Substitutions in a nanobody directed at a RelE/ParE family toxin

The starting design is a 119-residue nanobody (VHH) that sits against a largely helical surface of its target, a RelE/ParE family toxin from a type II toxin-antitoxin system of Streptomycetaceae. All complexes are modeled, and the binding outcomes are predictions drawn from them rather than measurements.

Target sequence: MSRYRITYAPPADATLAKMTGAEIFRAAVAATIGTDPYGHGSTPVRGDRDRREATVHQAFLRYVISPSVLTVTVVRLITID

Starting nanobody sequence: QLQLVESGGGLVQAGGSLRLSCTASGRTILMGWFRQGPGKEREFVALIVVADGTTYYADSVKGRFTISRDNAKNTLYLQMNSLKSEDTAVYYCAALTPANFKPFNGFYWGKGTRVTVSS

Folding the sequences together gives this model.
């Protein structure tokens, strides 16, 4: 099973906490990045395969993949609206 | 193009129960329910991740509503218990597909099924 657990680190957690529709966003990230964090149009940051950027719904995410523990940590979240 | 067909709406007394169904015509990655009450904006009710069954609920329905899915029938359910007058709304099935994941794609929507809770 390739499902990853999604966590939100500061400052992304604070951005998520005040987001309208936060649960919809969390579900969308789990359904996309959580099933394939290397796919879905994501790109590596400075050549680091496990540090990636992507857009999901109406937000930009920067995240770190920890494949040995099947965890994705969202470290930056920038919303549109 | 994904088709979503809801059923199960109707008139029910407060405190009662109702089960909504939604059948999808193709592959989905996220499914759920939204509702729009009289004079209100459409609001999130519940979502389920198709791959692993993880669920999300609006605070207003936690403990009363249960979202589930029958993978073999490609059918989504919403079990609504302890219904209140404020649950009166048109309930919409919503889904994302793998093809519409790309940035700024929204949900596909069903036509809705009306739930009326009388006191």
């Amino acid at each position: 099973m390739s499902r990853y657990r999604i966590t939100y680190a500061p400052p992304a957690d604070a951005t998520l906490a005040k987001m309208t529709g936060a649960e919809i966003f969390r579900a969308a990230v789990a359904a996309t990045i959580g099933t394939d964090p290397y796919g879905h149009g994501s790109t590596p940051v400075r050549g680091d395969r496990d540090r990636r950027e992507a857009t999901v719904h109406q937000a930009f995410l920067r995240y770190v993949i920890s494949p040995s523990v099947l965890t994705v940590t969202v470290v930056r979240l920038i919303t549109i609206d | 193009q994904l088709q979503l067909v809801e059923s199960g709406g109707g008139l029910v007394q407060a405190g009662g129960s109702l089960r909504l169904s939604c059948t999808a015509s193709g592959r989905t990655i996220l499914m759920g329910w939204f509702r729009q009450g009289p004079g209100k904006e459409r609001e999130f009710v519940a979502l389920i991740v198709v791959a692993d069954g993880t669920t999300y609920y609006a605070d207003s329905v936690k403990g009363r509503f249960t979202i589930s899915r029958d993978n073999a029938k490609n059918t989504l359910y919403l079990q609504m218990n302890s219904l209140k007058s404020e649950d009166t709304a048109v309930y919409y099935c919503a889904a994302l597909t793998p093809a519409n994941f790309k940035p700024f794609n929204g949900f596909y929507w069903g036509k809705g099924t009306r739930v009326t809770v009388s006191s």

Residues are numbered sequentially along each chain, without an antibody scheme. Binder F34, F44, L47 and F107 gather around target I24. Binder L30, L47 and V49 together cover target A27, A28 and A31, and binder Y56 lies against target R26 and A27. Binder D52, F101 and F104 reach the surrounding surface. Every substitution is made in the binder, and each variant is compared with its parent, the best design up to that point.

(1) F101Y/F104Y adds a hydroxyl to two rings: F101, which contacts target T32, H40 and V56, and F104, which contacts target Q58. The predicted binding verdict is unfavorable, and the starting design remains the parent. The variant cannot be placed reliably, but one or both hydroxyls may lose water without finding a hydrogen-bond partner.

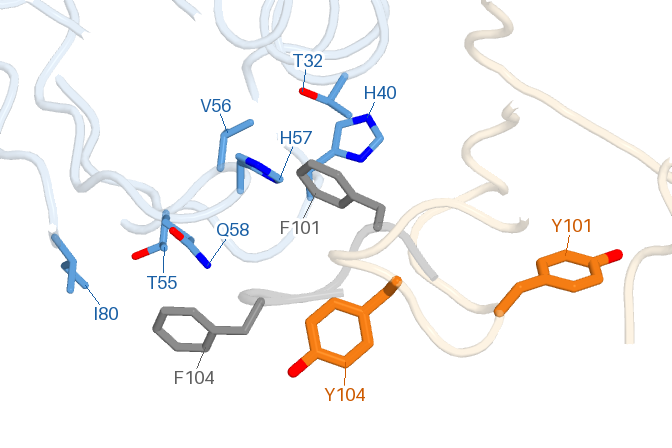
F101Y/F104Y overlaid on the parent's pose, with old side chains gray, new ones orange and target residues, including T32, H40, V56 and Q58, blue. Throughout, dashed lines are the polar contacts of just the one model drawn; a bond that most other predictions lack is treated as absent in the text.

(2) D52R/Y56D/P103G alters D52, which meets target M1 and R3, Y56 on target R26 and A27, and P103, which has no lasting contact. The variant is predicted to bind worse and is set aside. Its pose is uncertain; repulsion from target R3, loss of the tyrosine ring and a looser loop are all possible causes.

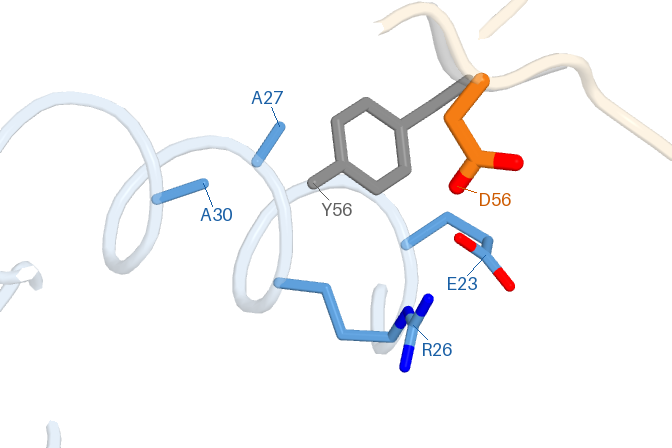
Y56D overlaid on the parent's pose near target R26 and A27.

(3) L30H/F107I replaces the leucine covering target A27, A28 and A31 and the ring against target I24. The complex is predicted to be less stable, so the parent stays. No dependable geometry emerges, though a polar histidine and a smaller isoleucine could each fit these nonpolar patches less well.

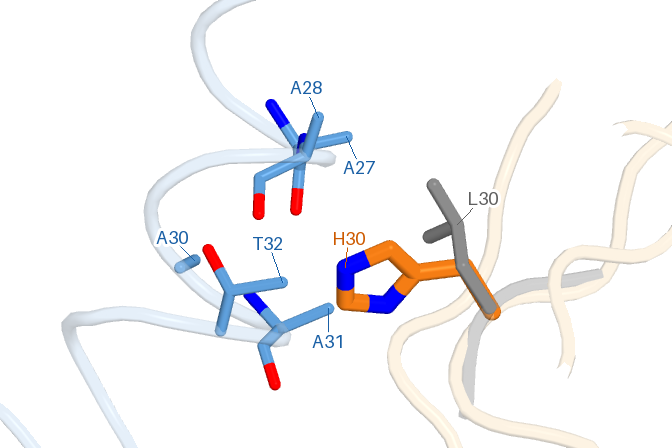
L30H overlaid on the parent's pose near target A27, A28 and A31.

(4) D52F/F101H changes the aspartate beside target M1 and R3 and the ring on target T32, H40 and V56. The variant is computed to be affinity-lowering and is dropped. Its contacts are unresolved, leaving bulk at 52 and polarity at 101 as tentative explanations.

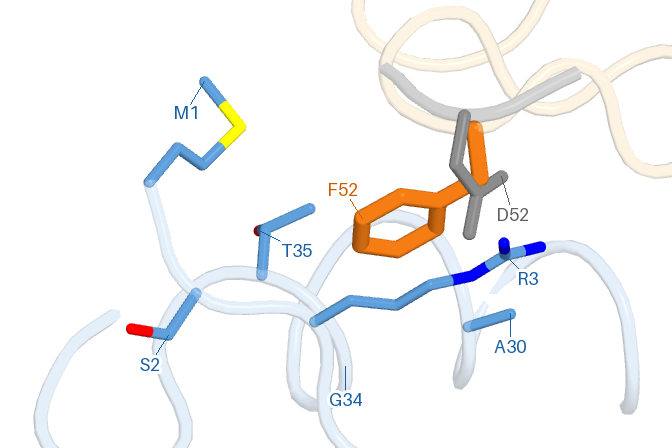
D52F with target M1, R3 and T35.

(5) D52N/Y56L/F101I removes the charge beside target R3 and the rings on target R26/A27 and T32/H40/V56. The modeled verdict is unfavorable, and the parent is retained. Without a trustworthy pose, the loss cannot be traced to any one substitution.

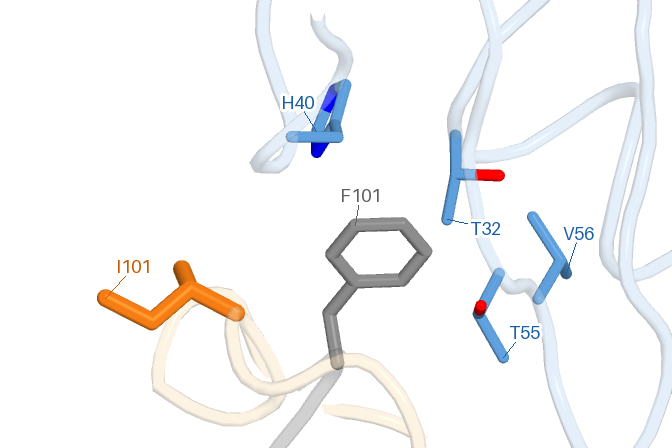
F101I overlaid on the parent's pose near target T32, H40 and V56.

(6) Y56M exchanges only the tyrosine lying on target R26 and A27. This variant is expected to bind worse and is not kept. Its placement is uncertain, but a flexible thioether may be a poor replacement for a flat ring against the arginine side chain and helix surface.

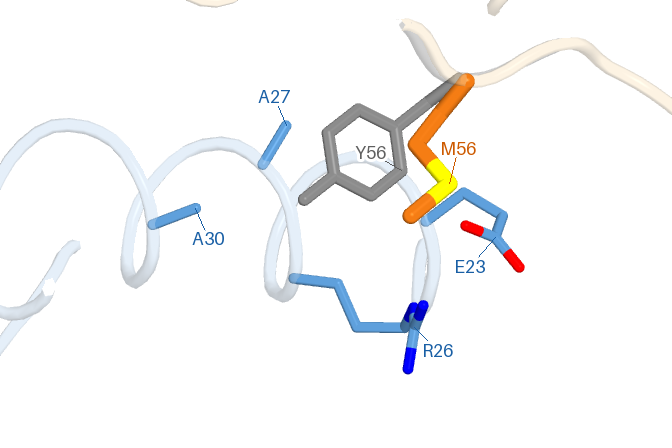
Y56M overlaid on the parent's pose near target R26 and A27.

(7) D52T/T54E replaces D52, against target M1 and R3, and T54, which has no persistent contact. The modeled complex is far more stable, and this variant becomes the parent. T52 rests on target R3, while E54 grazes target A30. Threonine may fit better beside the arginine while glutamate keeps a negative charge nearby, but these modest contacts do not explain so large a gain, and neither substitution is tested alone.

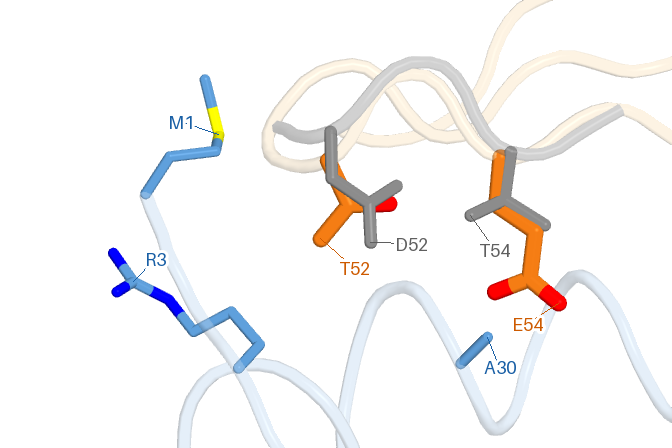
D52T/T54E with target M1, R3 and A30.

(8) I29L moves the branch point of a side chain that only brushes target A31 and T32. The variant is predicted to be affinity-preserving, and the parent keeps I29. L29 also reaches target H40, but all its contacts remain light, which may explain the tolerance.

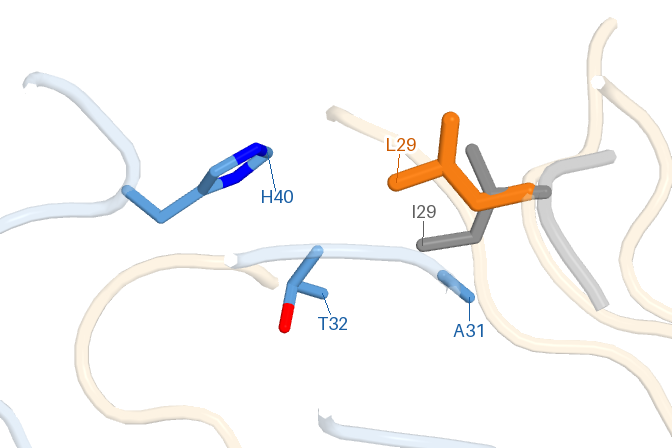
I29L with target A31, T32 and H40.

(9) Y56E puts a carboxylate in place of the ring on target R26 and A27. The predicted verdict is strongly unfavorable, so Y56 stays. No reliable pose results. Taken with Y56M, this suggests that the site depends on aromatic packing, which an opposite charge near target R26 cannot replace.

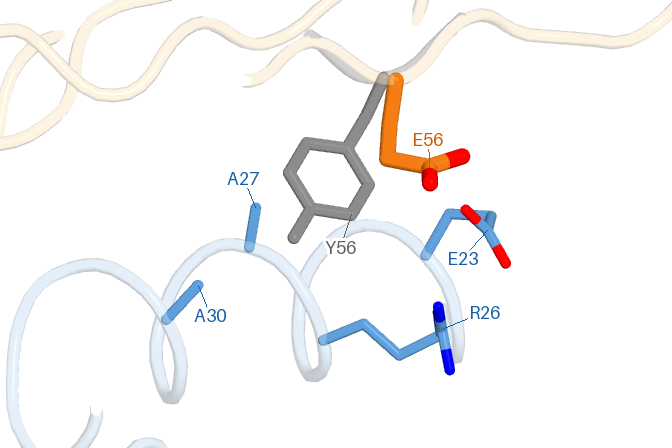
Y56E overlaid on the parent's pose near target E23, R26 and A27.

(10) L30I/A51P/Y56T alters L30 on the target's alanine patch, A51 in light contact with target M1 and T35, and Y56 on target R26 and A27. The variant is predicted to bind far worse and is discarded. Its contacts cannot be assigned. Losing the tyrosine probably contributes, and altered branching at 30 or a constrained backbone at 51 could add to the cost.

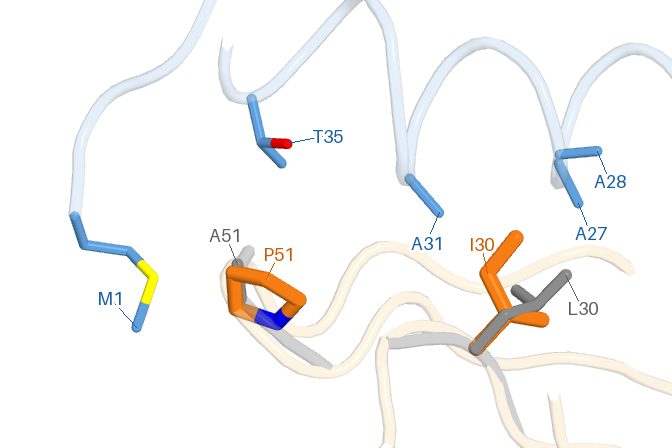
L30I/A51P overlaid on the parent's pose near target M1, A27, A28, A31 and T35.

(11) F101V shrinks a side chain that, in this parent, contacts target T32 and H40. The modeled complex is about equally stable, and the parent is unchanged. V101 keeps both contacts, suggesting that they do not require an aromatic ring.

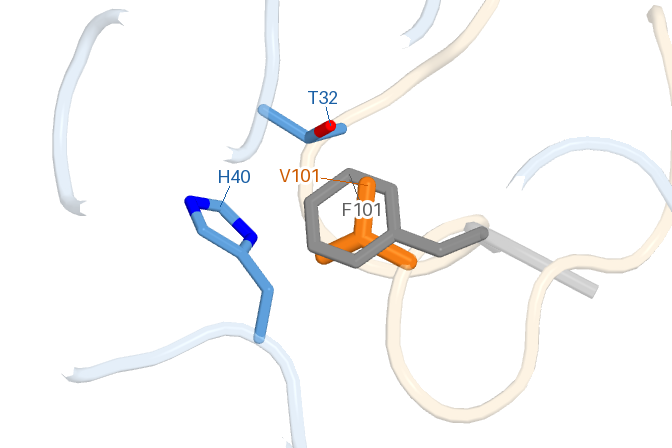
F101V with target T32 and H40.

(12) L47W/Y56N enlarges the residue on target I24 and A27 and replaces the ring on target R26 and A27 with a small amide. The variant is computed to be strongly affinity-lowering and is not carried forward. Its pose is unresolved, but crowding by tryptophan may compound the loss of tyrosine.

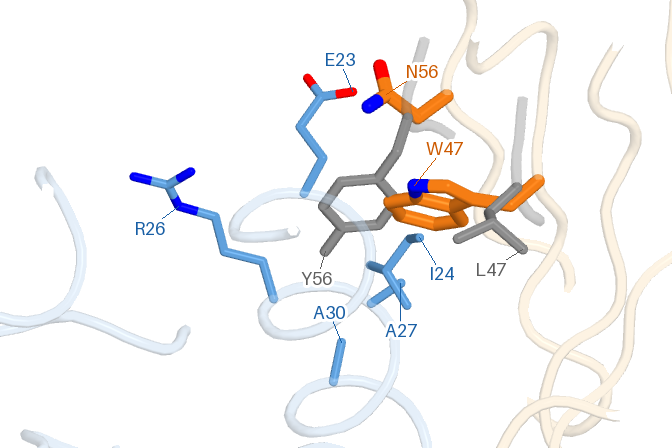
L47W/Y56N with target I24, R26 and A27.

(13) F101I/P103H/F104P changes F101 on target T32 and H40, P103, which skims target H57, and F104, which has no stable contact in this parent. The predicted verdict is favorable, making this the new parent. I101 retains both contacts and gains a backbone-to-backbone hydrogen bond with target H57. H103 brushes target H57, P104 brushes target H57 and Q58, and binder K102 now rests on target T55. The substitutions may jointly settle the loop closer to the target, though their separate effects are unknown.

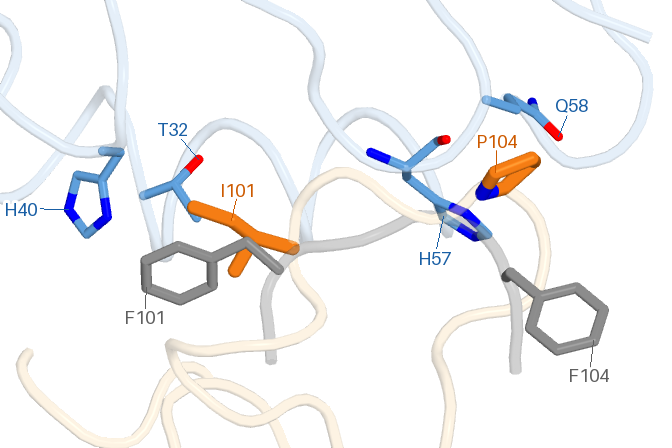
F101I/F104P with target T32, H40, H57 and Q58.

(14) P104S replaces the proline lightly touching target H57 and Q58. The variant is expected to bind about equally well, and P104 is retained. S104 lies against target Q58, a contact that perhaps offsets the lost rigidity.

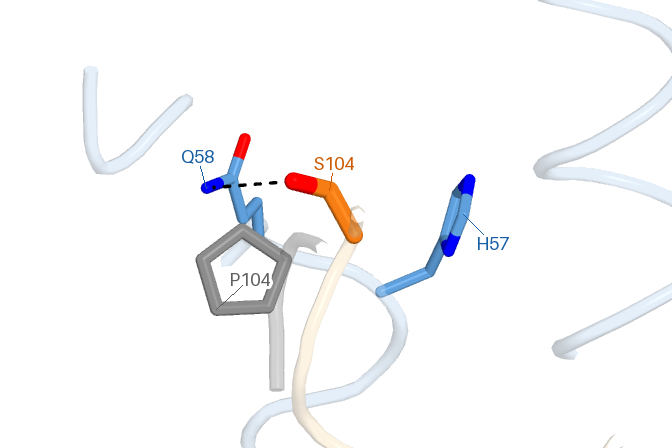
P104S with target H57 and Q58.

(15) A51G removes the methyl group from a residue that grazes target M1 and T35. The complex is predicted to be less stable, so A51 stays. G51 keeps only the faint contact with target M1. Lost contact with target T35 and greater backbone freedom are both plausible costs.

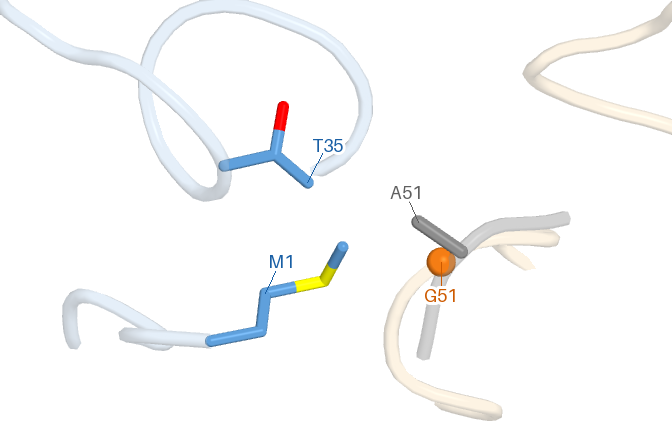
A51G with target M1 and T35.

(16) I101V trims one carbon from the residue that contacts target T32 and H40 and hydrogen-bonds to target H57. The variant is predicted to be affinity-enhancing and is kept. V101 gives up target H40 but preserves the other interactions, and binder P104 now sits firmly against target H57. The shorter side chain may let this loop seat more closely. Because F101V is neutral in the earlier loop, any advantage of valine may depend on its neighbors and on the residue it replaces.

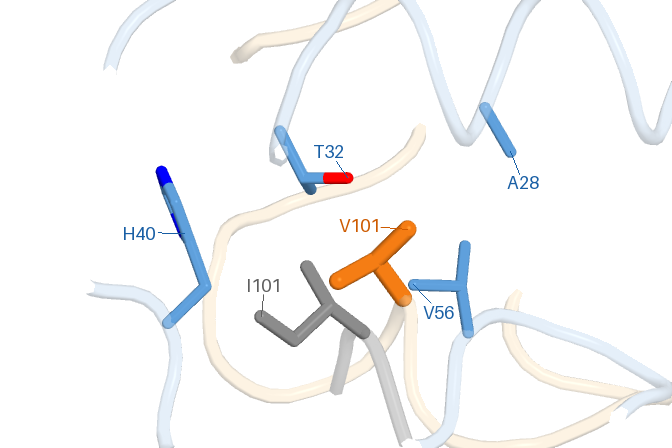
I101V with target A28, T32, H40 and V56.

Variant 16 ranks best overall, carrying D52T/T54E/F101V/P103H/F104P relative to the start. It is predicted to bind far better than the starting design. Its interface, modeled with moderate confidence, includes a salt bridge between binder E54 and target R3.

Final nanobody sequence: QLQLVESGGGLVQAGGSLRLSCTASGRTILMGWFRQGPGKEREFVALIVVATGETYYADSVKGRFTISRDNAKNTLYLQMNSLKSEDTAVYYCAALTPANVKHPNGFYWGKGTRVTVSS

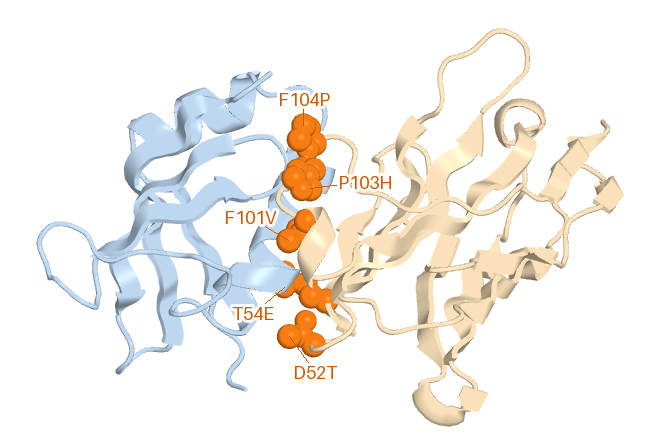
The whole final complex, with the target pale blue, the binder pale orange and side chains that differ from the start as orange spheres.

The predictions favor a binder that covers the target helix with nonpolar side chains: F34, F44, L47 and F107 around target I24, and L30 and V49 over the neighboring alanines. This rests mainly on contacts, since none of these positions is varied alone. The clearest preference is for tyrosine at binder 56, against target R26 and A27, as every variant lacking it ranks lower.

Around this core, the predictions favor binder T52 and E54 together beside target R3, and alanine at 51. They also favor a compact aliphatic residue at 101, in a loop that packs against target T32 and hydrogen-bonds to the backbone of target H57. Binder position 104 accepts proline or serine, and 29 accepts isoleucine or leucine. The models argue against replacing Y56 or placing glycine at 51. Less certainly, because they appear only in combinations, they also disfavor bulky or positive residues at 52, tryptophan at 47 and polar rings at 30 or 101.